The target is the molecular chaperone DnaJ from Hyphomicrobiales.

Target sequence: MFVDYYELLEISPNANSETIERVFRYFAMRYHPDNQDTGDESRFSEILEAHNVLKDPVKRAQYDIQHKDHLSLRTELIGEASNSTTIERDVAIQAKLLSLLYVKRRQDVNNPGIGDTEIERLSGCPREHLEFHLWYLKAKGWIGRIENGTFAITVEGIDRANSEHRRDATTRLLDHAG

Starting antibody Fv, with VH and VL each numbered sequentially: VH: QVQLQESGPGLVKPSETLSLTCTVSGFSVSSNNLHWVRQAPGKGLEWLGVIYPKGTTYYNTPFTSRLTISVDTSKNQFSLKLSSVTAADTAVYYCARSRPFNPLHWGQGTLVTVSS VL: EIVLTQSPDFQSVTPKEKVTITCRASQSVKQILHWYQQKPDQSPKLLIKHAYMLNSGIPSRFSGSGSGTDFTLTINSLEAEDAATYYCQQAKEKPKTFGQGTKLEIK

A model of the two together, with the target as the first chain:
């Protein structure tokens, strides 16, 4: 059972040790069982485990290998379970979701997020498939949840969207506004 | 810098009430978790209870009927009252404070002897 | 309530040696376990918080490990000043409880 410590701490896998320590302290104080407002014993224990691994450069290096392998293996397992037409459709849906969130942030800098229900309605993607795509985009660091619980595109996600646009310029598919 | 100091009578007669005060400096009693712990001579540590900033208390099971922990914010102090004491209550009594994520920081301790 | 059992109860140790003290909980405390040092006629002093985190000002020869029910305090090169009684404490749930203590003496 693999645990994504970077997702648990809501940070990039590229976060430096100073950022890891700062975020750890925030969540440790917030979730500690003695915090009568926001305490969460289970969440606190998870935060400690993540910190114990990520603070040690040797443990982190080993974890990062497993982290990359786990994400790769999951992606390859799904690909082999589906035909190539399904994979092409999934890639198109993921690009559409990224484009949707890109446009939202560009149009509304102060409120860059879109909620799960609104994403479902705007994308036309069934909820069960949408959960997979949102998980994937979040795990890649291309989108993230913001404070109000909505999804917003990250800088890495913008870079990814731009890179995909360049590739598609030579083998262009009619895009449906999205 | 953070300091806690227990004070009170060192000798208490059986059946009477043990009363101790903890005077603190370097932090406010209104924003910290405040604990009492005791240690019988030659024995281990026994947690008695806590009072939280919002005034909620929790007392260890054997003491629920005899123990009161209270706070005096105007003097930056908190106190212990343990009623109906016996020789078994002879111990060094420590006050301590904690915060979320920060475990106990202890006072100096004061010996209380329960004897006729 | 959660019972903490330390081992050994007592150990006589030569300076510069490695010392290991264990603490076992009767049920999982996850990582919410702390280690205190108490010298004769002194109050306890925090050494390790949350199983592995060295408290500020504590020498790096001290370390802690463990999760769930089994925890270890390690002193990698014992100094004469480390002669003391060591207690583990769980703070996962109330009532907070302590181990019975491990007394270290210097040969």
């Amino acid at each position: 059972m693999f645990v994504d410590y970077y997702e648990l701490l809501e940070i990039s896998p590229n976060a430096n040790s100073e950022t890891i320590e700062r975020v750890f302290r925030y969540f440790a104080m917030r979730y500690h069982p003695d915090n009568q407002d926001t305490g969460d014993e289970s969440r606190f224990s998870e935060i400690l485990e993540a910190h114990n691994v990520l603070k040690d450069p040797v443990k982190r290096a080993q974890y990062d290998i497993q982290h990359k392998d786990h994400l790769s293996l999951r992606t390859e397992l799904i690909g082999e379970a589906s035909n190539s037409t399904t994979i092409e459709r999934d890639v198109a849906i993921q690009a559409k979701l990224l484009s949707l969130l890109y446009v939202k942030r560009r149009q509304d800098v102060n409120n860059p997020g879109i909620g799960d229900t609104e994403i479902e309605r705007l994308s036309g993607c069934p909820r069960e498939h949408l959960e997979f795509h949102l998980w994937y985009l979040k795990a890649k660091g291309w989108i993230g949840r913001i404070e109000n619980g909505t999804f917003a595109i990250t800088v890495e996600g913008i870079d990814r969207a731009n890179s995909e646009h360049r590739r598609d310029a030579t083998t262009r598919l009619l895009d449906h506004a999205g | 810098q953070v300091q806690l100091q227990e004070s009170g009578p060192g000798l208490v007669k059986p059946s009477e009430t043990l009363s101790l005060t903890c005077t603190v400096s370097g932090f406010s009693v209104s924003s910290n978790n405040l604990h009492w712990v005791r240690q019988a001579p030659g024995k281990g540590l026994e947690w008695l209870g806590v009072i939280y900033p919002k005034g909620t208390t929790y007392y260890n099971t054997p003491f629920t009927s005899r123990l009161t922990i209270s706070v005096d914010t105007s003097k930056n102090q908190f106190s212990l009252k343990l009623s109906s004491v016996t020789a078994a209550d002879t111990a060094v009594y420590y006050c301590a404070r904690s915060r979320p994520f920060n475990p106990l920081h202890w006072g100096q301790g004061t010996l209380v002897t329960v004897s006729s | 309530e959660i019972v903490l059992t330390q081992s050994p109860d007592f150990q006589s140790v030569t300076p510069k040696e490695k010392v290991t003290i264990t603490c076992r909980a009767s049920q999982s405390v996850k990582q919410i376990l702390h280690w205190y040092q108490q010298k004769p006629d002194q109050s306890p002093k925090l050494l390790i918080k949350h199983a592995y985190m060295l408290n500020s000002g504590i020498p790096s020869r001290f370390s802690g490990s463990g999760s769930g029910t089994d925890f270890t305090l390690t002193i990698n090169s014992l100094e004469a000043e480390d002669a003391a009684t060591y207690y583990c404490q769980q703070a996962k749930e109330k009532p907070k409880t302590f181990g019975q203590g491990t007394k270290l003496e210097i040969k």

All structures and binding outcomes here are computational predictions, and none comes from an experiment.

## Variant 1: VL Met53

Problem: The starting design, our first template, has no reliable placement on the target, so its contacts are unknown. What's the verdict on VL Met53 to Glu, in CDR-L2?

Solution: Unfavorable: weaker predicted binding. The placement remains uncertain, leaving no contacts to explain why.

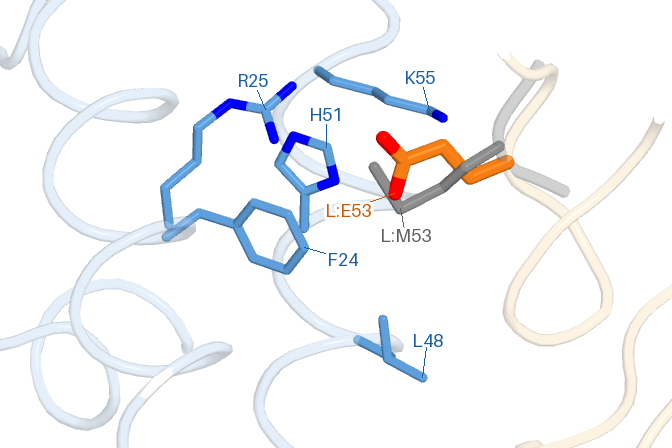
VL Met53 to Glu (old side chain gray, new orange), with target Phe24, Arg25, Leu48, His51 and Lys55 in blue. In every panel, a dashed line is a polar contact in that particular model; the text goes by what most predictions agree on, which may be fewer bonds.

## Variant 2: VH Phe101 and VL Tyr52

Problem: Neither residue has known contacts. Does VH Phe101 to His (CDR-H3) with VL Tyr52 to His (CDR-L2) improve, impair or maintain binding?

Solution: It is predicted to impair binding. No dependable complex emerges, and the two effects cannot be separated.

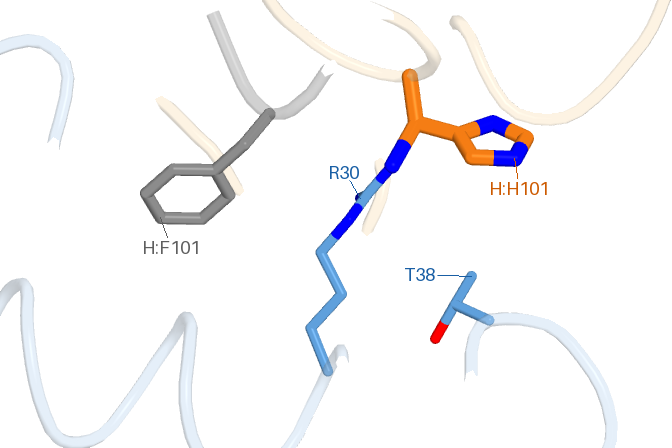
VH Phe101 to His with target Arg30 and Thr38, the old binder overlaid on the new pose.

## Variant 3: VL Gln31

Problem: Would VL Gln31 to His, at a CDR-L1 position with no established partner, disrupt binding?

Solution: Yes, modelled binding weakens. The antibody still finds no convincing site, so the cause is unclear.

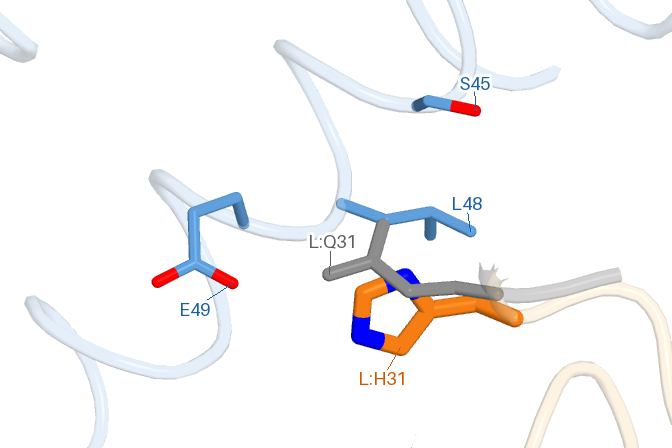
VL Gln31 to His with target Ser45, Leu48 and Glu49.

## Variant 4: VH Tyr52 and Phe101

Problem: What's the verdict on VH Tyr52 to Ile (CDR-H2) with VH Phe101 to Ile, replacing two aromatic rings whose contacts are unknown?

Solution: Unfavorable: weaker computed binding, again without a trustworthy interface to interpret. The starting design remains the template.

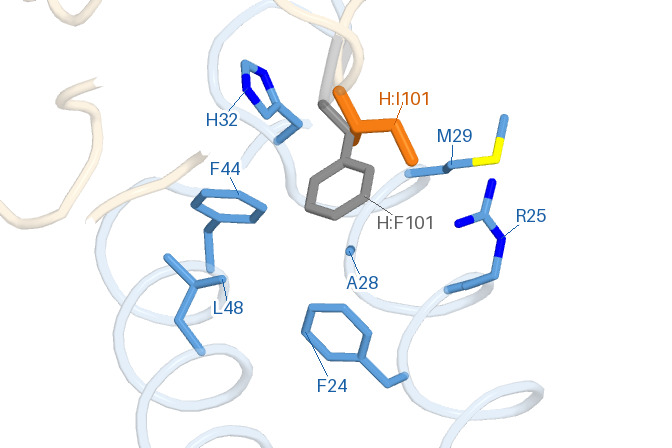
VH Phe101 to Ile with target Ala28, Met29, His32 and Phe44.

## Variant 5: VH Phe101 and VL Met53

Problem: With no contacts to go on, can you estimate whether VH Phe101 to Pro with VL Met53 to Glu improves, impairs or maintains binding?

Solution: Predicted binding improves greatly, and both replacements enter the template. A defined interface appears, with VH Pro101 nestled against target Ala28, Met29, His32 and Phe44. VL Glu53 only grazes target Phe24, His51 and Lys55.

Since the glutamate alone is unfavorable, the proline appears decisive, though it may need that partner. Its compact ring probably suits this largely nonpolar patch while restraining the loop's backbone.

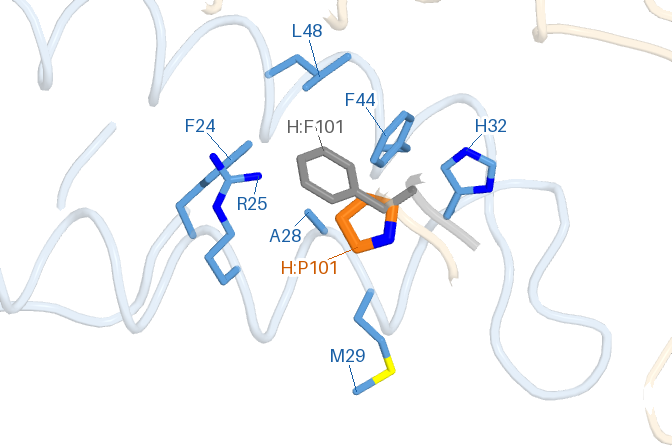
VH Phe101 to Pro with target Ala28, Met29, His32 and Phe44.

## Variant 6: Tyr52 in both chains

Problem: VH Tyr52 rests against target Gln36. VL Tyr52 contacts target Leu48, His51, Asn52 and Lys55, hydrogen bonding to His51 and the Leu48 backbone. Would Tyr52 to Arg in both chains disrupt binding?

Solution: Yes, predicted binding falls sharply and the placement becomes unreliable. Flexible, charged arginines probably cannot reproduce the ring packing, but either replacement could be responsible.

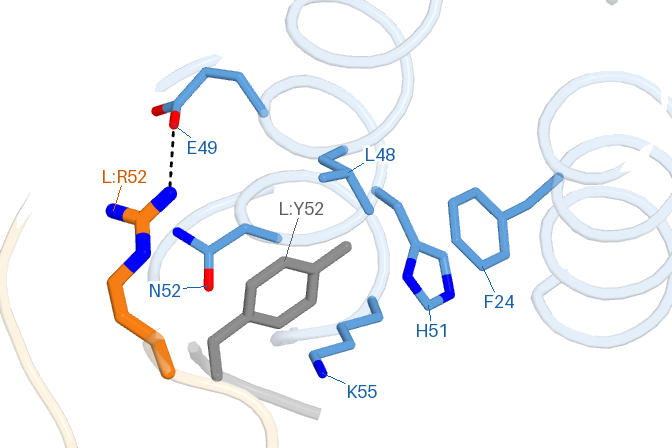
VL Tyr52 to Arg with target Leu48, His51, Asn52 and Lys55.

## Variant 7: VL Lys92

Problem: VL Lys92, in CDR-L3, lies against target Glu41 and forms a salt bridge with it. What's the verdict on Lys92 to Arg?

Solution: Indifferent: no real change is predicted, and the template keeps lysine. Arginine preserves both packing and bridge, suggesting that either positive side chain serves.

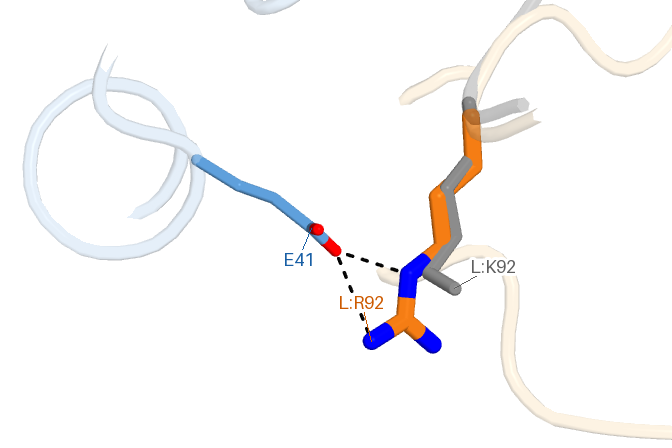
VL Lys92 to Arg with target Glu41.

## Variant 8: VH Tyr52 and VL Ile32

Problem: VH Tyr52 touches target Gln36, while VL Ile32, in CDR-L1, meets target Pro33 and Phe44. Does VH Tyr52 to Lys with VL Ile32 to Val improve, impair or maintain binding?

Solution: It severely impairs modelled binding, and the complex is no longer well defined. Losing the ring, shortening the isoleucine, or both may remove needed packing.

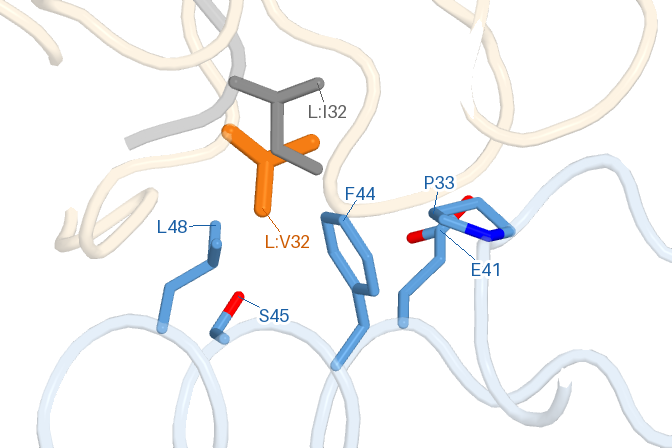
VL Ile32 to Val with target Pro33 and Phe44.

## Variant 9: VH Asn102

Problem: VH Asn102, in CDR-H3, makes no consistent contact with the target. Would Asn102 to Asp disrupt binding?

Solution: No, it enhances predicted binding and joins the template. Aspartate forms a salt bridge with target Arg25. The likely benefit is a complementary charge added with almost no change in size.

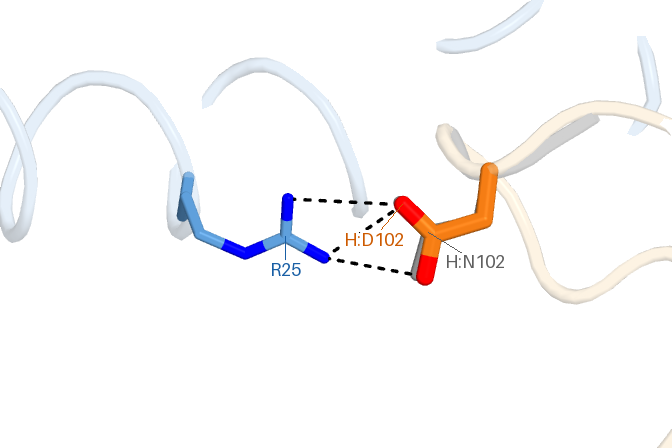
VH Asn102 to Asp with target Arg25.

## Variant 10: VH Tyr52 and VL Gln31

Problem: VH Tyr52 contacts target Gln36. VL Gln31 touches target Ser45 and Leu48, hydrogen bonding to the serine's side chain and backbone. What's the verdict on VH Tyr52 to Lys with VL Gln31 to Met?

Solution: Unfavorable: weaker binding is expected. VH Lys52 only brushes target Asp34 and Gln36, while VL Met31 lies against target Leu48, Glu49 and Asn52. Target Arg25 switches its salt bridge from VH Asp102 to VL Glu53. Lost tyrosine packing is a plausible cause, though it is not isolated.

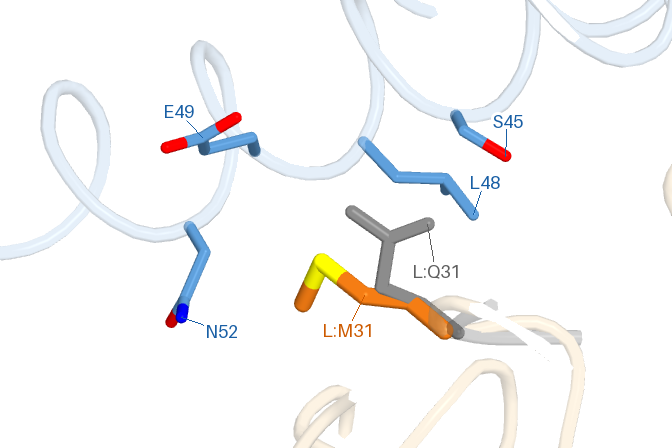
VL Gln31 to Met with target Ser45, Leu48, Glu49 and Asn52.

## Variant 11: VH Asp102

Problem: VH Asp102 pairs with target Arg25. Does Asp102 to Trp improve, impair or maintain binding?

Solution: It is predicted to impair binding. Tryptophan leans against target Arg25, and a close approach between that arginine and the similarly charged VL Lys49 disappears. Apparently neither makes up for the lost salt bridge.

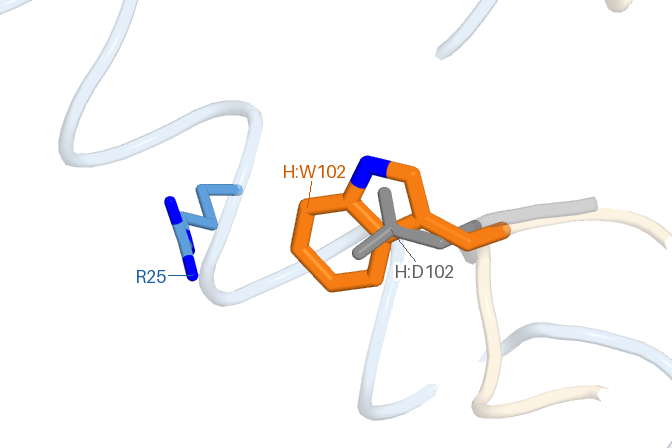
VH Asp102 to Trp with target Arg25.

## Variant 12: VH Pro100

Problem: VH Pro100, in CDR-H3, sits against target His32 and Asp34. Would Pro100 to His disrupt binding?

Solution: Yes, computed binding weakens. Histidine keeps both partners, reaches target Met29 and hydrogen bonds to target His32, while VH Tyr52 gains contact with target Asp34. These gains don't explain the decline. Proline's hold on the loop's shape may matter more.

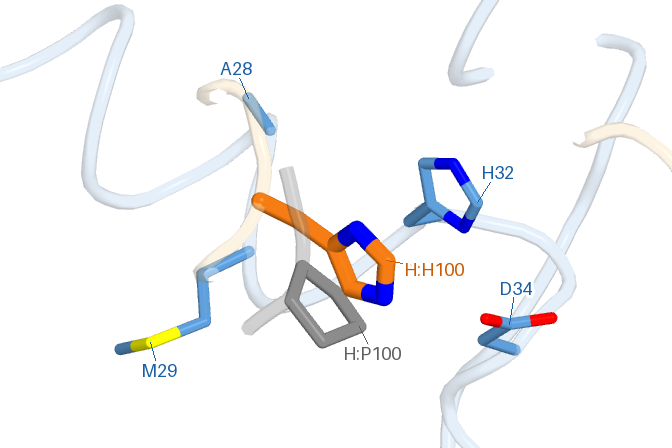
VH Pro100 to His with target Met29, His32 and Asp34.

## Variant 13: VL Gln31

Problem: VL Gln31 hydrogen bonds to target Ser45 and touches target Leu48. What's the verdict on Gln31 to Leu?

Solution: Favorable: stronger predicted binding, so leucine enters the template. It fits against target Leu48 and Glu49. The hydrogen bonds vanish, as do VL Ile32's contact with target Pro33 and VL Lys92's bridge to target Glu41.

Nonpolar contact with target Leu48 probably outweighs these losses. Hydrogen bonds often bring little net gain because their partners must first give up water.

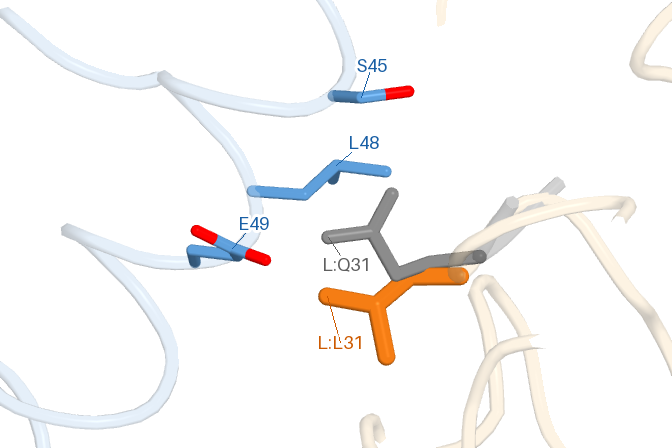
VL Gln31 to Leu with target Ser45, Leu48 and Glu49.

## Variant 14: VH Pro100 and VL Ile32

Problem: VH Pro100 meets target His32 and Asp34, and VL Ile32 meets target Phe44. Does VH Pro100 to Val with VL Ile32 to Leu improve, impair or maintain binding?

Solution: It greatly impairs predicted binding. Both positions keep their partners, VH Val100 adds target Met29, and VH Pro101 picks up target His32. The contacts offer no explanation, but a looser loop or a poorer fit from leucine's different branching might contribute.

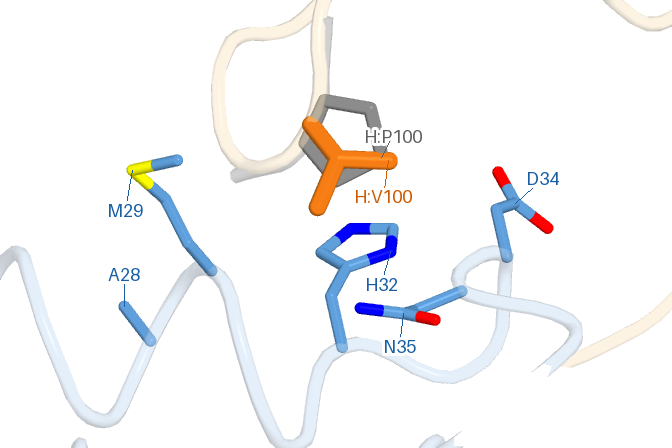
VH Pro100 to Val with target Met29, His32 and Asp34.

## Variant 15: VH Pro100 and Asp102

Problem: VH Pro100 touches target His32 and Asp34, and VH Asp102 bridges to target Arg25. Would Pro100 to Ile with Asp102 to Trp disrupt binding?

Solution: Yes, modelled binding weakens. Isoleucine contacts target Met29, His32, Asp34 and Asn35, while tryptophan trades the bridge for packing against target Arg25. VH Pro101 loses target Phe44, although VL Glu53 gains a bridge to target Lys55 and VL Lys49 no longer crowds target Arg25. Tryptophan is already unfavorable alone, so isoleucine's share is uncertain.

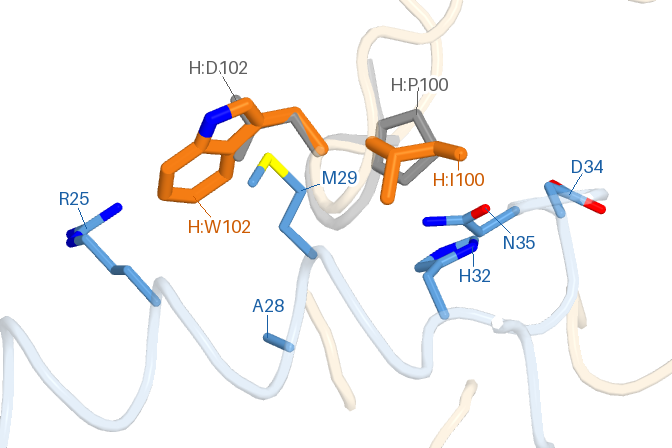
VH Pro100 to Ile and Asp102 to Trp with target Arg25, Met29, His32, Asp34 and Asn35.

## Variant 16: VL Tyr52

Problem: VL Tyr52 lies across target Leu48, His51 and Asn52, hydrogen bonding to His51 and the Leu48 backbone. What's the verdict on Tyr52 to Asn?

Solution: Unfavorable: much weaker predicted binding. Asparagine hydrogen bonds to target Asn52 and Lys55, and a like-charge encounter between VL Glu53 and target Glu21 disappears. The small amide probably cannot replace the ring's broad contact and the hydroxyl's reach.

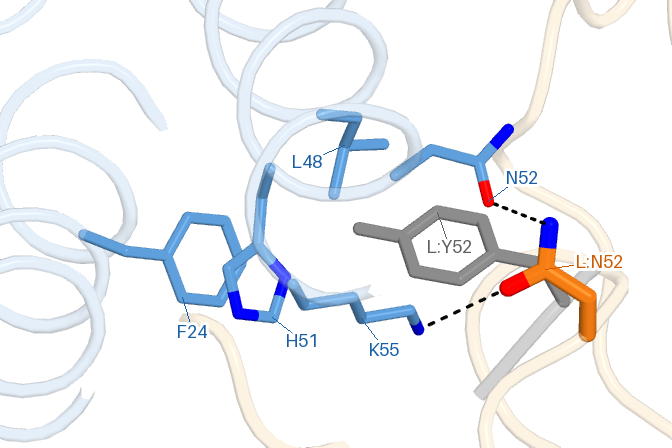
VL Tyr52 to Asn with target Leu48, His51, Asn52 and Lys55.

## What this target wants

The best design is variant 13, carrying VH Phe101 to Pro, VH Asn102 to Asp, VL Gln31 to Leu and VL Met53 to Glu. Its predicted binding far exceeds the starting design's, with moderate confidence in the interface.

Final sequence: VH: QVQLQESGPGLVKPSETLSLTCTVSGFSVSSNNLHWVRQAPGKGLEWLGVIYPKGTTYYNTPFTSRLTISVDTSKNQFSLKLSSVTAADTAVYYCARSRPPDPLHWGQGTLVTVSS VL: EIVLTQSPDFQSVTPKEKVTITCRASQSVKLILHWYQQKPDQSPKLLIKHAYELNSGIPSRFSGSGSGTDFTLTINSLEAEDAATYYCQQAKEKPKTFGQGTKLEIK

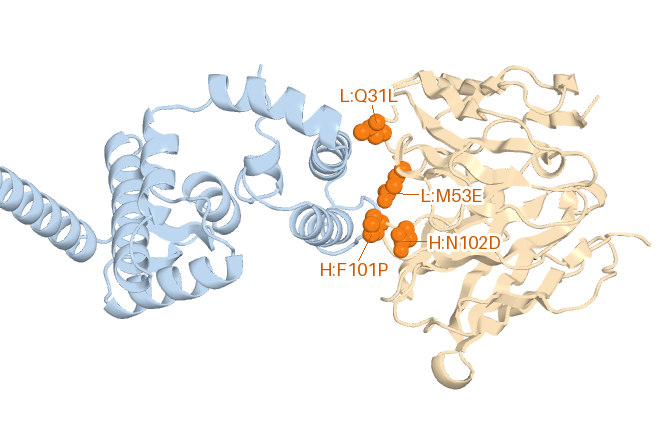
The final complex, with the target pale blue, the binder pale orange and side chains that differ from the start as orange spheres.

The predictions favor a compact, probably stiff CDR-H3. VH Pro100 meets target His32 and Asp34, VH Pro101 fits against target Ala28, Met29 and Phe44, and VH Asp102 supplies a negative charge for target Arg25.

On VL, they favor nonpolar Leu31 beside target Leu48, and Tyr52 for its ring and its hydrogen bonds to target Leu48 and His51. Keeping VL Ile32 against target Phe44 and VH Tyr52 against target Asp34 and Gln36 also looks prudent, although both are only replaced in pairs.

Untested supporting contacts include VL His50 against target Phe44 and Leu48, and salt bridges from VH Lys54, VL Lys30 and VL Lys96 to target Asp37, Glu41 and Asp34, respectively. VL Glu53 has no demonstrated benefit of its own and sits near the like charge of target Glu21.

The predictions argue against replacing VH Pro100, trading the charge of VH Asp102 for bulk, or giving up the ring of VL Tyr52, even when the replacement makes new contacts.